How does a binder grip a surface where exposed backbone, aromatic rings and charged side chains lie close together? Each polar group it buries needs a partner to replace water, while the rings need a close-fitting cover. That is the problem posed by the strands and helices of our target, a bacterial GIY-YIG domain-containing protein.

The target sequence: MYFIYILQSLKDQRTYVGYTDNVERRLIQHNSGYVRSTKHRIPFKLVFTEEFEIPAEAKRRELYWKSGAGRRQLKEYFDK

Our starting binder, a nanobody: EVQLVESGGGVVQPGGSLRLSCAASGFGVRLSNLYWYRQAAGIERELIARILVDDDTYYVDSVKGRFTISRDNSENTMYLQMNSLRAEDTGLYYCAKETFSPDGGQDNIWGQGTLVTVSS

Every structure and binding verdict here comes from computation, with no experimental measurement behind it. Numbering runs sequentially along each chain rather than following an antibody scheme. All substitutions fall in the binder's loops, CDR1 to CDR3, and each design builds on the best design so far.

## Positions 101 and 105

How would S101G and G105Y, in CDR3, change the interaction? They are predicted to strengthen it greatly, so we keep both. Position 101 still hydrogen-bonds through its backbone to target Arg61, and Tyr105, like the glycine before it, only grazes target Gln73. These contacts do not explain the gain, and neither substitution can claim it alone.

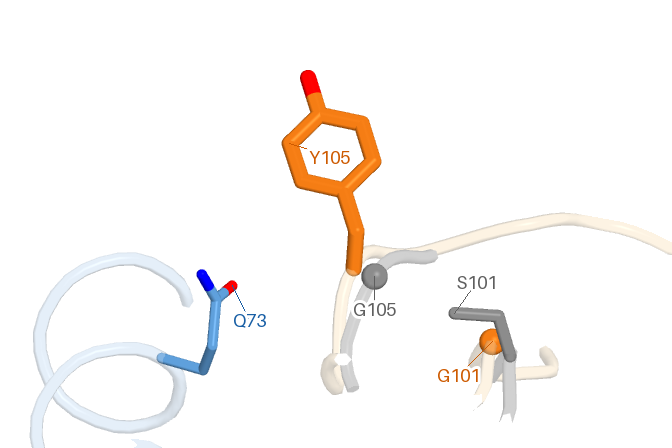
S101G and G105Y with target Gln73, showing old side chains in gray, new ones in orange and target residues in blue. Dashes in these pictures mark polar contacts in a single prediction; the text goes by what most predictions agree on, which may be fewer bonds.

## Positions 28 and 98

Does G28S with E98K help or hurt? It hurts predicted binding badly, leaving no reliable pose. In CDR1, Gly28 had a backbone hydrogen bond to target Glu51; in CDR3, Glu98 bonded to and lay against target Tyr77. Lysine cannot accept a hydrogen bond as glutamate does, which may contribute.

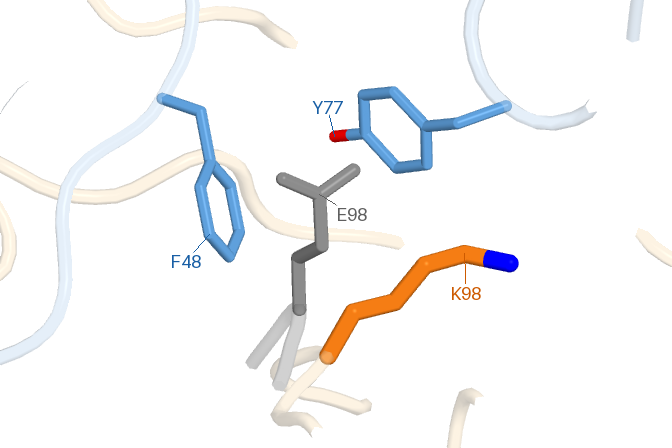
E98K with target Phe48 and Tyr77.

## Position 28

Does G28T weaken or strengthen the association? It strengthens it in the model, and we carry it forward. Thr28 keeps the backbone bond to target Glu51 and adds another through its hydroxyl, a plausible source of the gain.

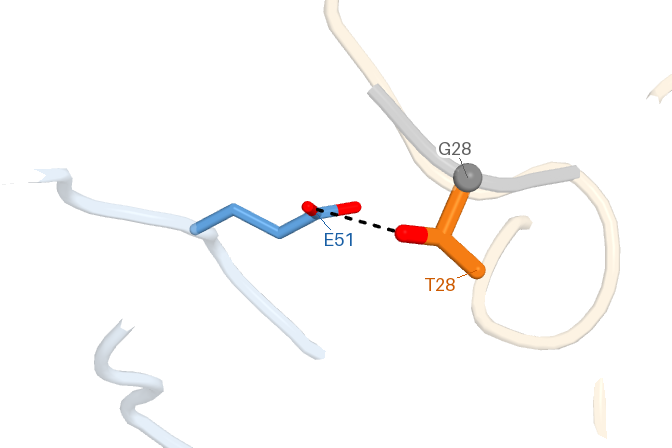
G28T beside target Glu51.

## Position 27

Does the F27N variant retain less affinity than the best design so far? Yes, it is predicted to retain less. Phe27 only brushes target Glu51, yet with asparagine there, neighbouring Thr28 loses both bonds to that glutamate. Perhaps the ring holds CDR1 in shape.

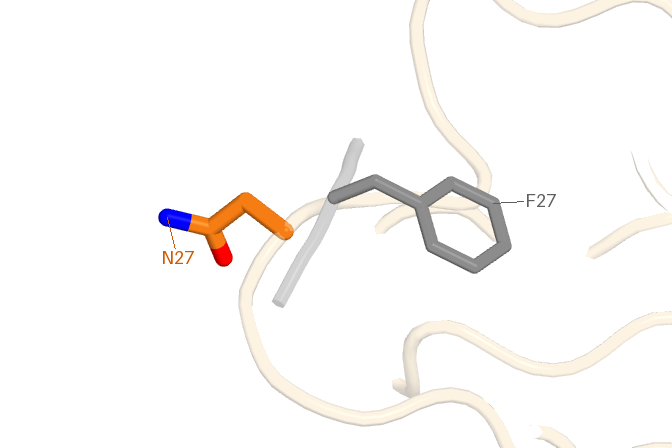
F27N, with the old binder laid onto the new pose.

## Positions 31 and 100

What verdict would you give L31P with F100E? Very unfavourable: computed binding falls, and no convincing pose emerges. Leu31 in CDR1 rested against target Phe3 and Val23, its backbone bonding to target Thr49. Phe100 in CDR3 nestled among target Phe48, Glu50, Trp65 and Tyr77. Proline constrains the backbone and glutamate brings charge into a largely aromatic pocket; either could be responsible.

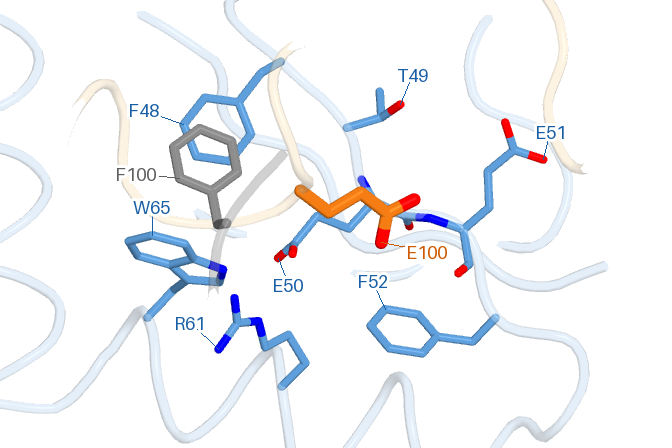
F100E laid onto the earlier pose, with target residues including Phe48, Glu50 and Trp65.

## Positions 33 and 54

What would you expect N33L and D54M to do to binding? Probably weaken it greatly, and the model cannot place this binder with confidence. Asn33 in CDR1 hydrogen-bonded to the target's Val47 backbone and Tyr77, which leucine's side chain cannot do. Asp54 in CDR2 merely skirted target Lys45 and Leu46, so suspicion leans toward N33L, without proof.

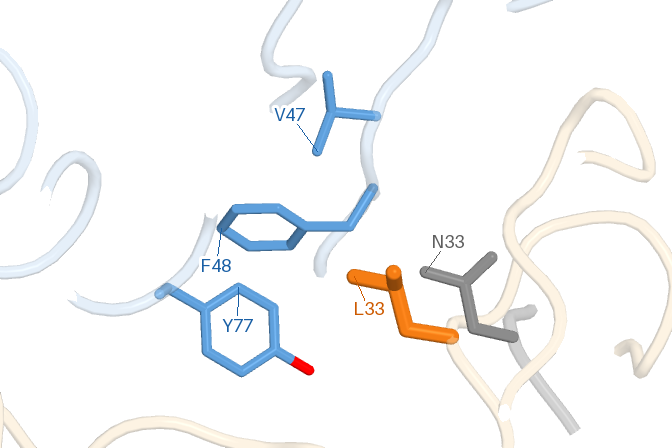
N33L with target Val47, Phe48 and Tyr77.

## Positions 31, 33 and 103

How would L31F, N33I and D103E change the interaction? They would weaken it sharply, by prediction, with no dependable pose. Phenylalanine may crowd Leu31's place by target Phe3 and Val23, while isoleucine lacks Asn33's bonding amide. Asp103 in CDR3 reached target Tyr64 through its backbone, so lengthening its side chain is harder to interpret.

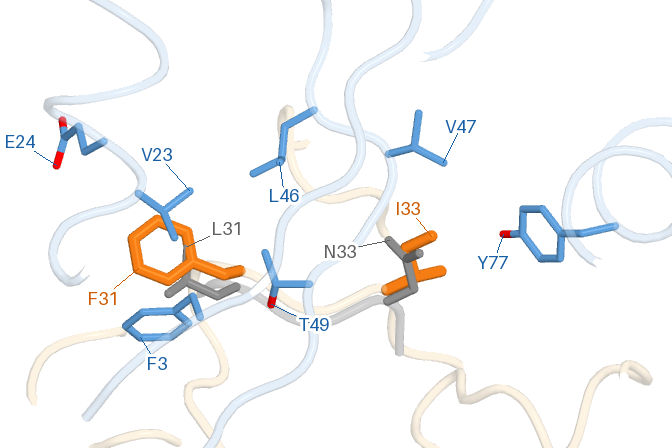
L31F and N33I with target residues including Phe3, Val23, Val47 and Tyr77.

## Positions 98, 101 and 104

Do E98D, G101D and G104L help or hurt? They hurt modelled binding severely, and the pose becomes uncertain. The shorter Asp98 might not reach target Tyr77. CDR3 also gives up two glycines, one bonded to target Arg61 and the other skimming target Arg61, Tyr64, Trp65 and Gln73, so crowding is another possibility.

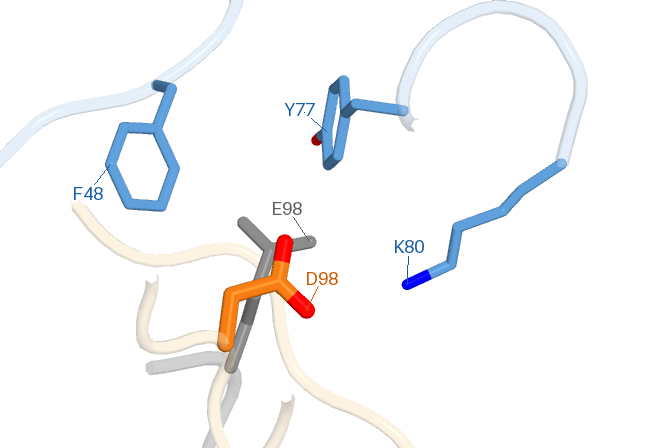
E98D with target Phe48, Tyr77 and Lys80.

## Position 54

Does D54Y weaken or strengthen the association? It weakens it, the prediction says. Where aspartate hardly met the target, Tyr54 lies against target Leu27, Lys45 and Leu46 and hydrogen-bonds to the Leu46 backbone. These added contacts leave the loss unexplained: touching more need not mean fitting better.

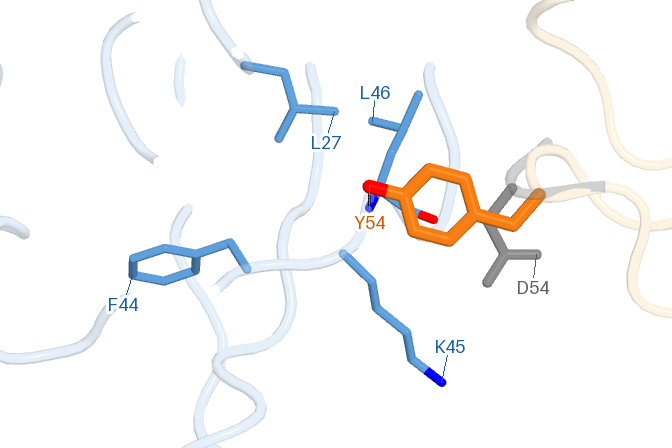
D54Y with target Leu27, Phe44, Lys45 and Leu46.

## Positions 27 and 33

Does a design with F27N and N33Y retain less affinity than the best design so far? Yes, far less is predicted, and no trustworthy pose remains. F27N was already costly alone. Tyrosine may also be too large for the spot where Asn33 bridged target Val47 and Tyr77.

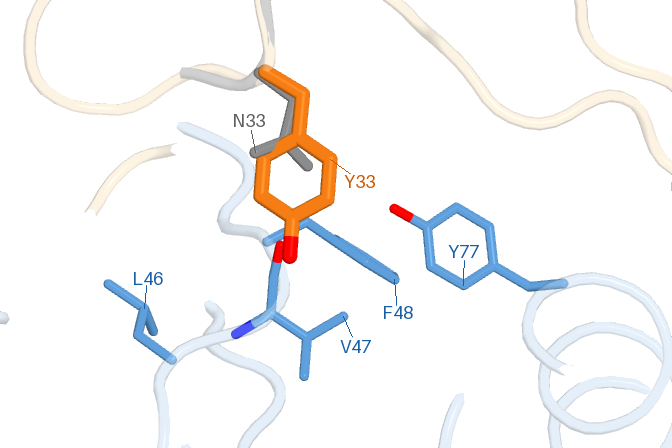
N33Y laid onto the earlier pose, with target Leu46, Val47, Phe48 and Tyr77.

## Positions 31 and 102

How would you judge L31Q with P102W? Strongly unfavourable for predicted binding, with the pose unresolved. Glutamine puts a polar amide where leucine covered target Phe3 and Val23. Replacing rigid Pro102 could also reshape the CDR3 backbone that bonded to target Arg61. We cannot separate the two effects.

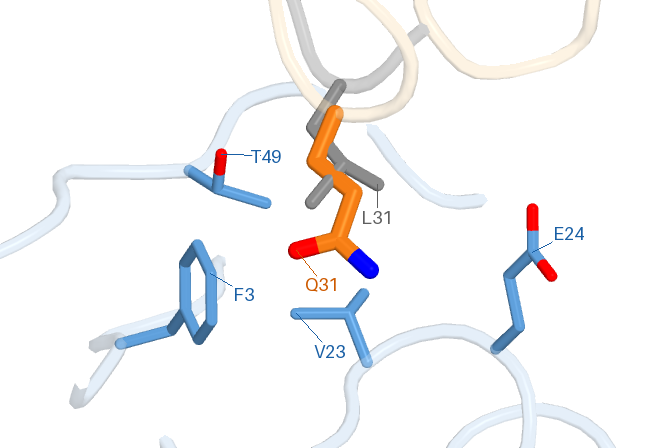
L31Q with target Phe3, Val23, Glu24 and Thr49.

## Positions 101, 103 and 107

What, if anything, should G101R, D103G and D107Y do to binding? They are expected to weaken it greatly. Binder positions 101 and 102 both lose their backbone bonds to target Arg61, possibly because the new arginine repels it. Gly103 keeps the backbone bond to target Tyr64, and position 107, further along CDR3, makes no lasting contact either way.

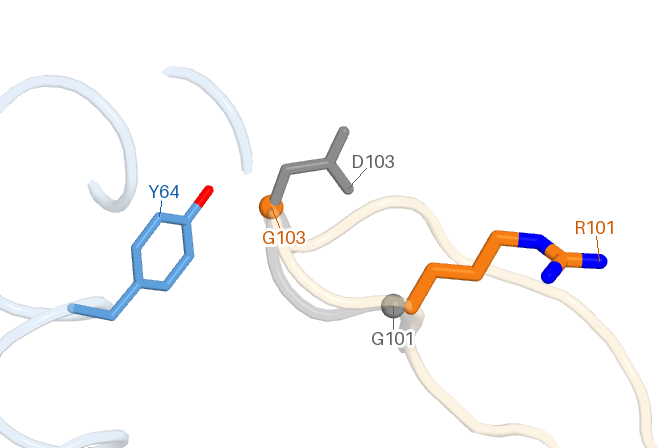
D103G and G101R with target Tyr64.

## Positions 27, 100 and 104

How would F27Y, F100Y and G104Q alter the interaction? They would greatly weaken it in the model, which finds no secure pose. Phe27 and Gly104 touched the target only lightly, whereas Phe100 sat among its rings. Even one added hydroxyl might be unwelcome there, though glutamine could equally disturb CDR3.

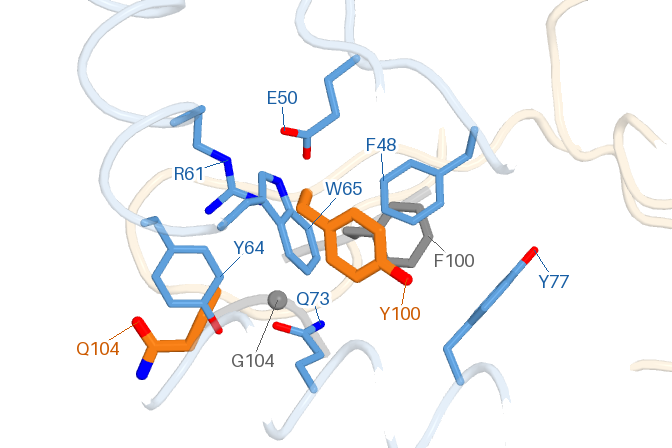
F100Y and G104Q with target residues including Phe48, Tyr64, Trp65 and Tyr77.

## Positions 57, 101 and 107

Do T57I, G101S and D107H help or hurt? They help predicted binding, and all three stay. Positions 57, in CDR2, and 107 have no stable target contact before or after. The restored Ser101 keeps the backbone bond to target Arg61, while binder Asn33 loses its bond to target Tyr77. Nothing here explains the gain, but glycine at 101 is evidently dispensable.

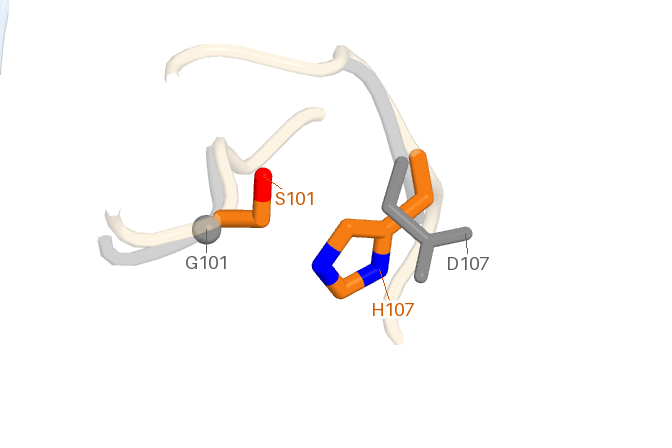
G101S and D107H in close-up.

## Positions 103 and 104

Do D103G and G104S weaken or strengthen the association? They weaken the computed association greatly. Gly103 still bonds to target Tyr64, and Ser104 gains a backbone bond to target Gln73. However, binder Ser101 and Pro102 release target Arg61, and Phe100 loses touch with target Glu50, suggesting that the loop shifts.

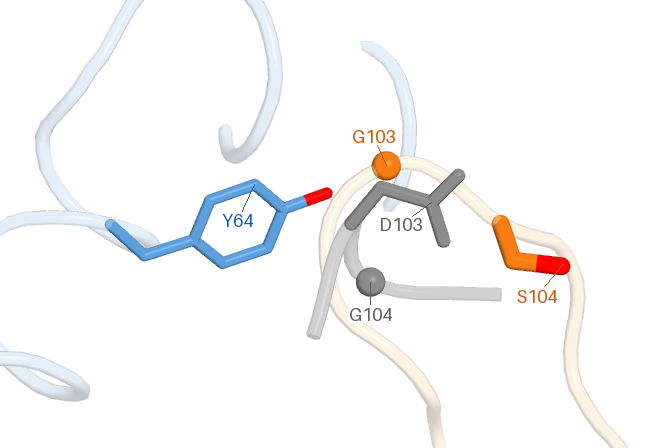
G104S and D103G with target Tyr64, the old binder laid onto the new pose.

## Position 104

Does the G104R variant retain less affinity than the best design so far? Yes, much less, by prediction. Unlike the lightly touching glycine, Arg104 leans on target Tyr64 and makes a backbone bond to target Gln73; binder Asn33 and Gln106 also gain bonds to target Tyr77 and Lys80, respectively. But its positive charge sits near target Arg61, and the backbone bonds from Ser101 to that arginine and from Asp103 to target Tyr64 disappear. Repulsion and loop distortion probably outweigh the additions.

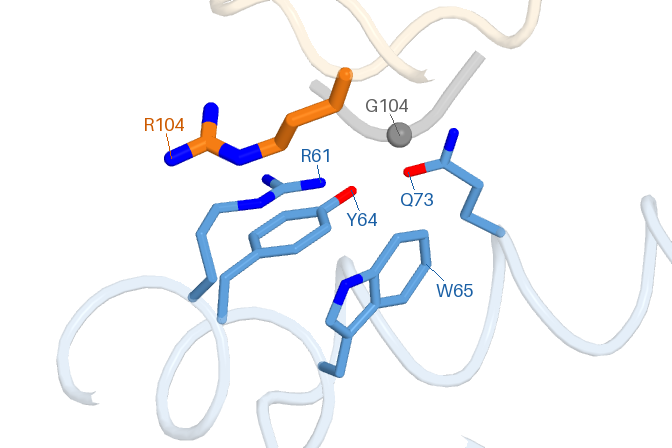
G104R with target Arg61, Tyr64, Trp65 and Gln73.

## What does this target want?

The best design overall carries G28T, T57I, G105Y and D107H, and is predicted, with a confident interface, to bind far better than the start.

Its sequence: EVQLVESGGGVVQPGGSLRLSCAASGFTVRLSNLYWYRQAAGIERELIARILVDDDIYYVDSVKGRFTISRDNSENTMYLQMNSLRAEDTGLYYCAKETFSPDGYQHNIWGQGTLVTVSS

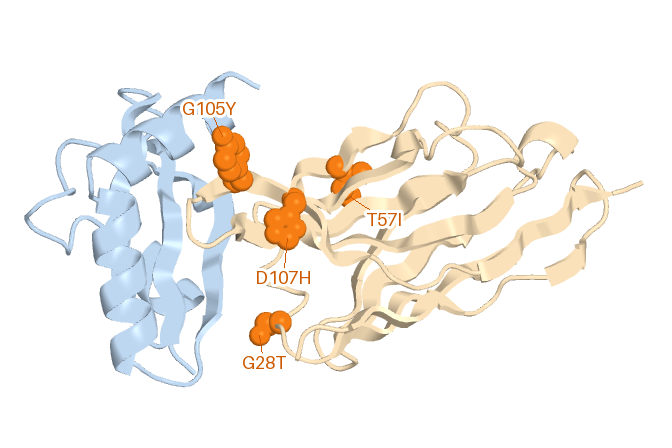
The whole final complex, with the target pale blue, the binder pale orange and side chains that differ from the start as orange spheres.

In CDR1, the predictions favor threonine at 28 to bond with target Glu51, supported by phenylalanine at 27. They also favor keeping nonpolar Leu31 against target Phe3 and Val23, and the small amide of Asn33 at the target's Val47 backbone. Binder Arg30 forms a salt bridge with target Glu24, and Val53 in CDR2 covers target Leu46 and Val47, though neither is varied here.

In CDR3, they favor a hydrogen-bonding Glu98 for target Tyr77, Phe100 among the target's rings, and a backbone at 101 to 103 that meets target Arg61 and Tyr64, with glycine at 104. The evidence for positions 31, 33, 98 and 100 comes only from combined substitutions, so hold it more loosely.

The predictions argue against positive charge near target Arg61, tyrosine at binder position 54, and new contacts bought at the cost of CDR3's existing backbone bonds.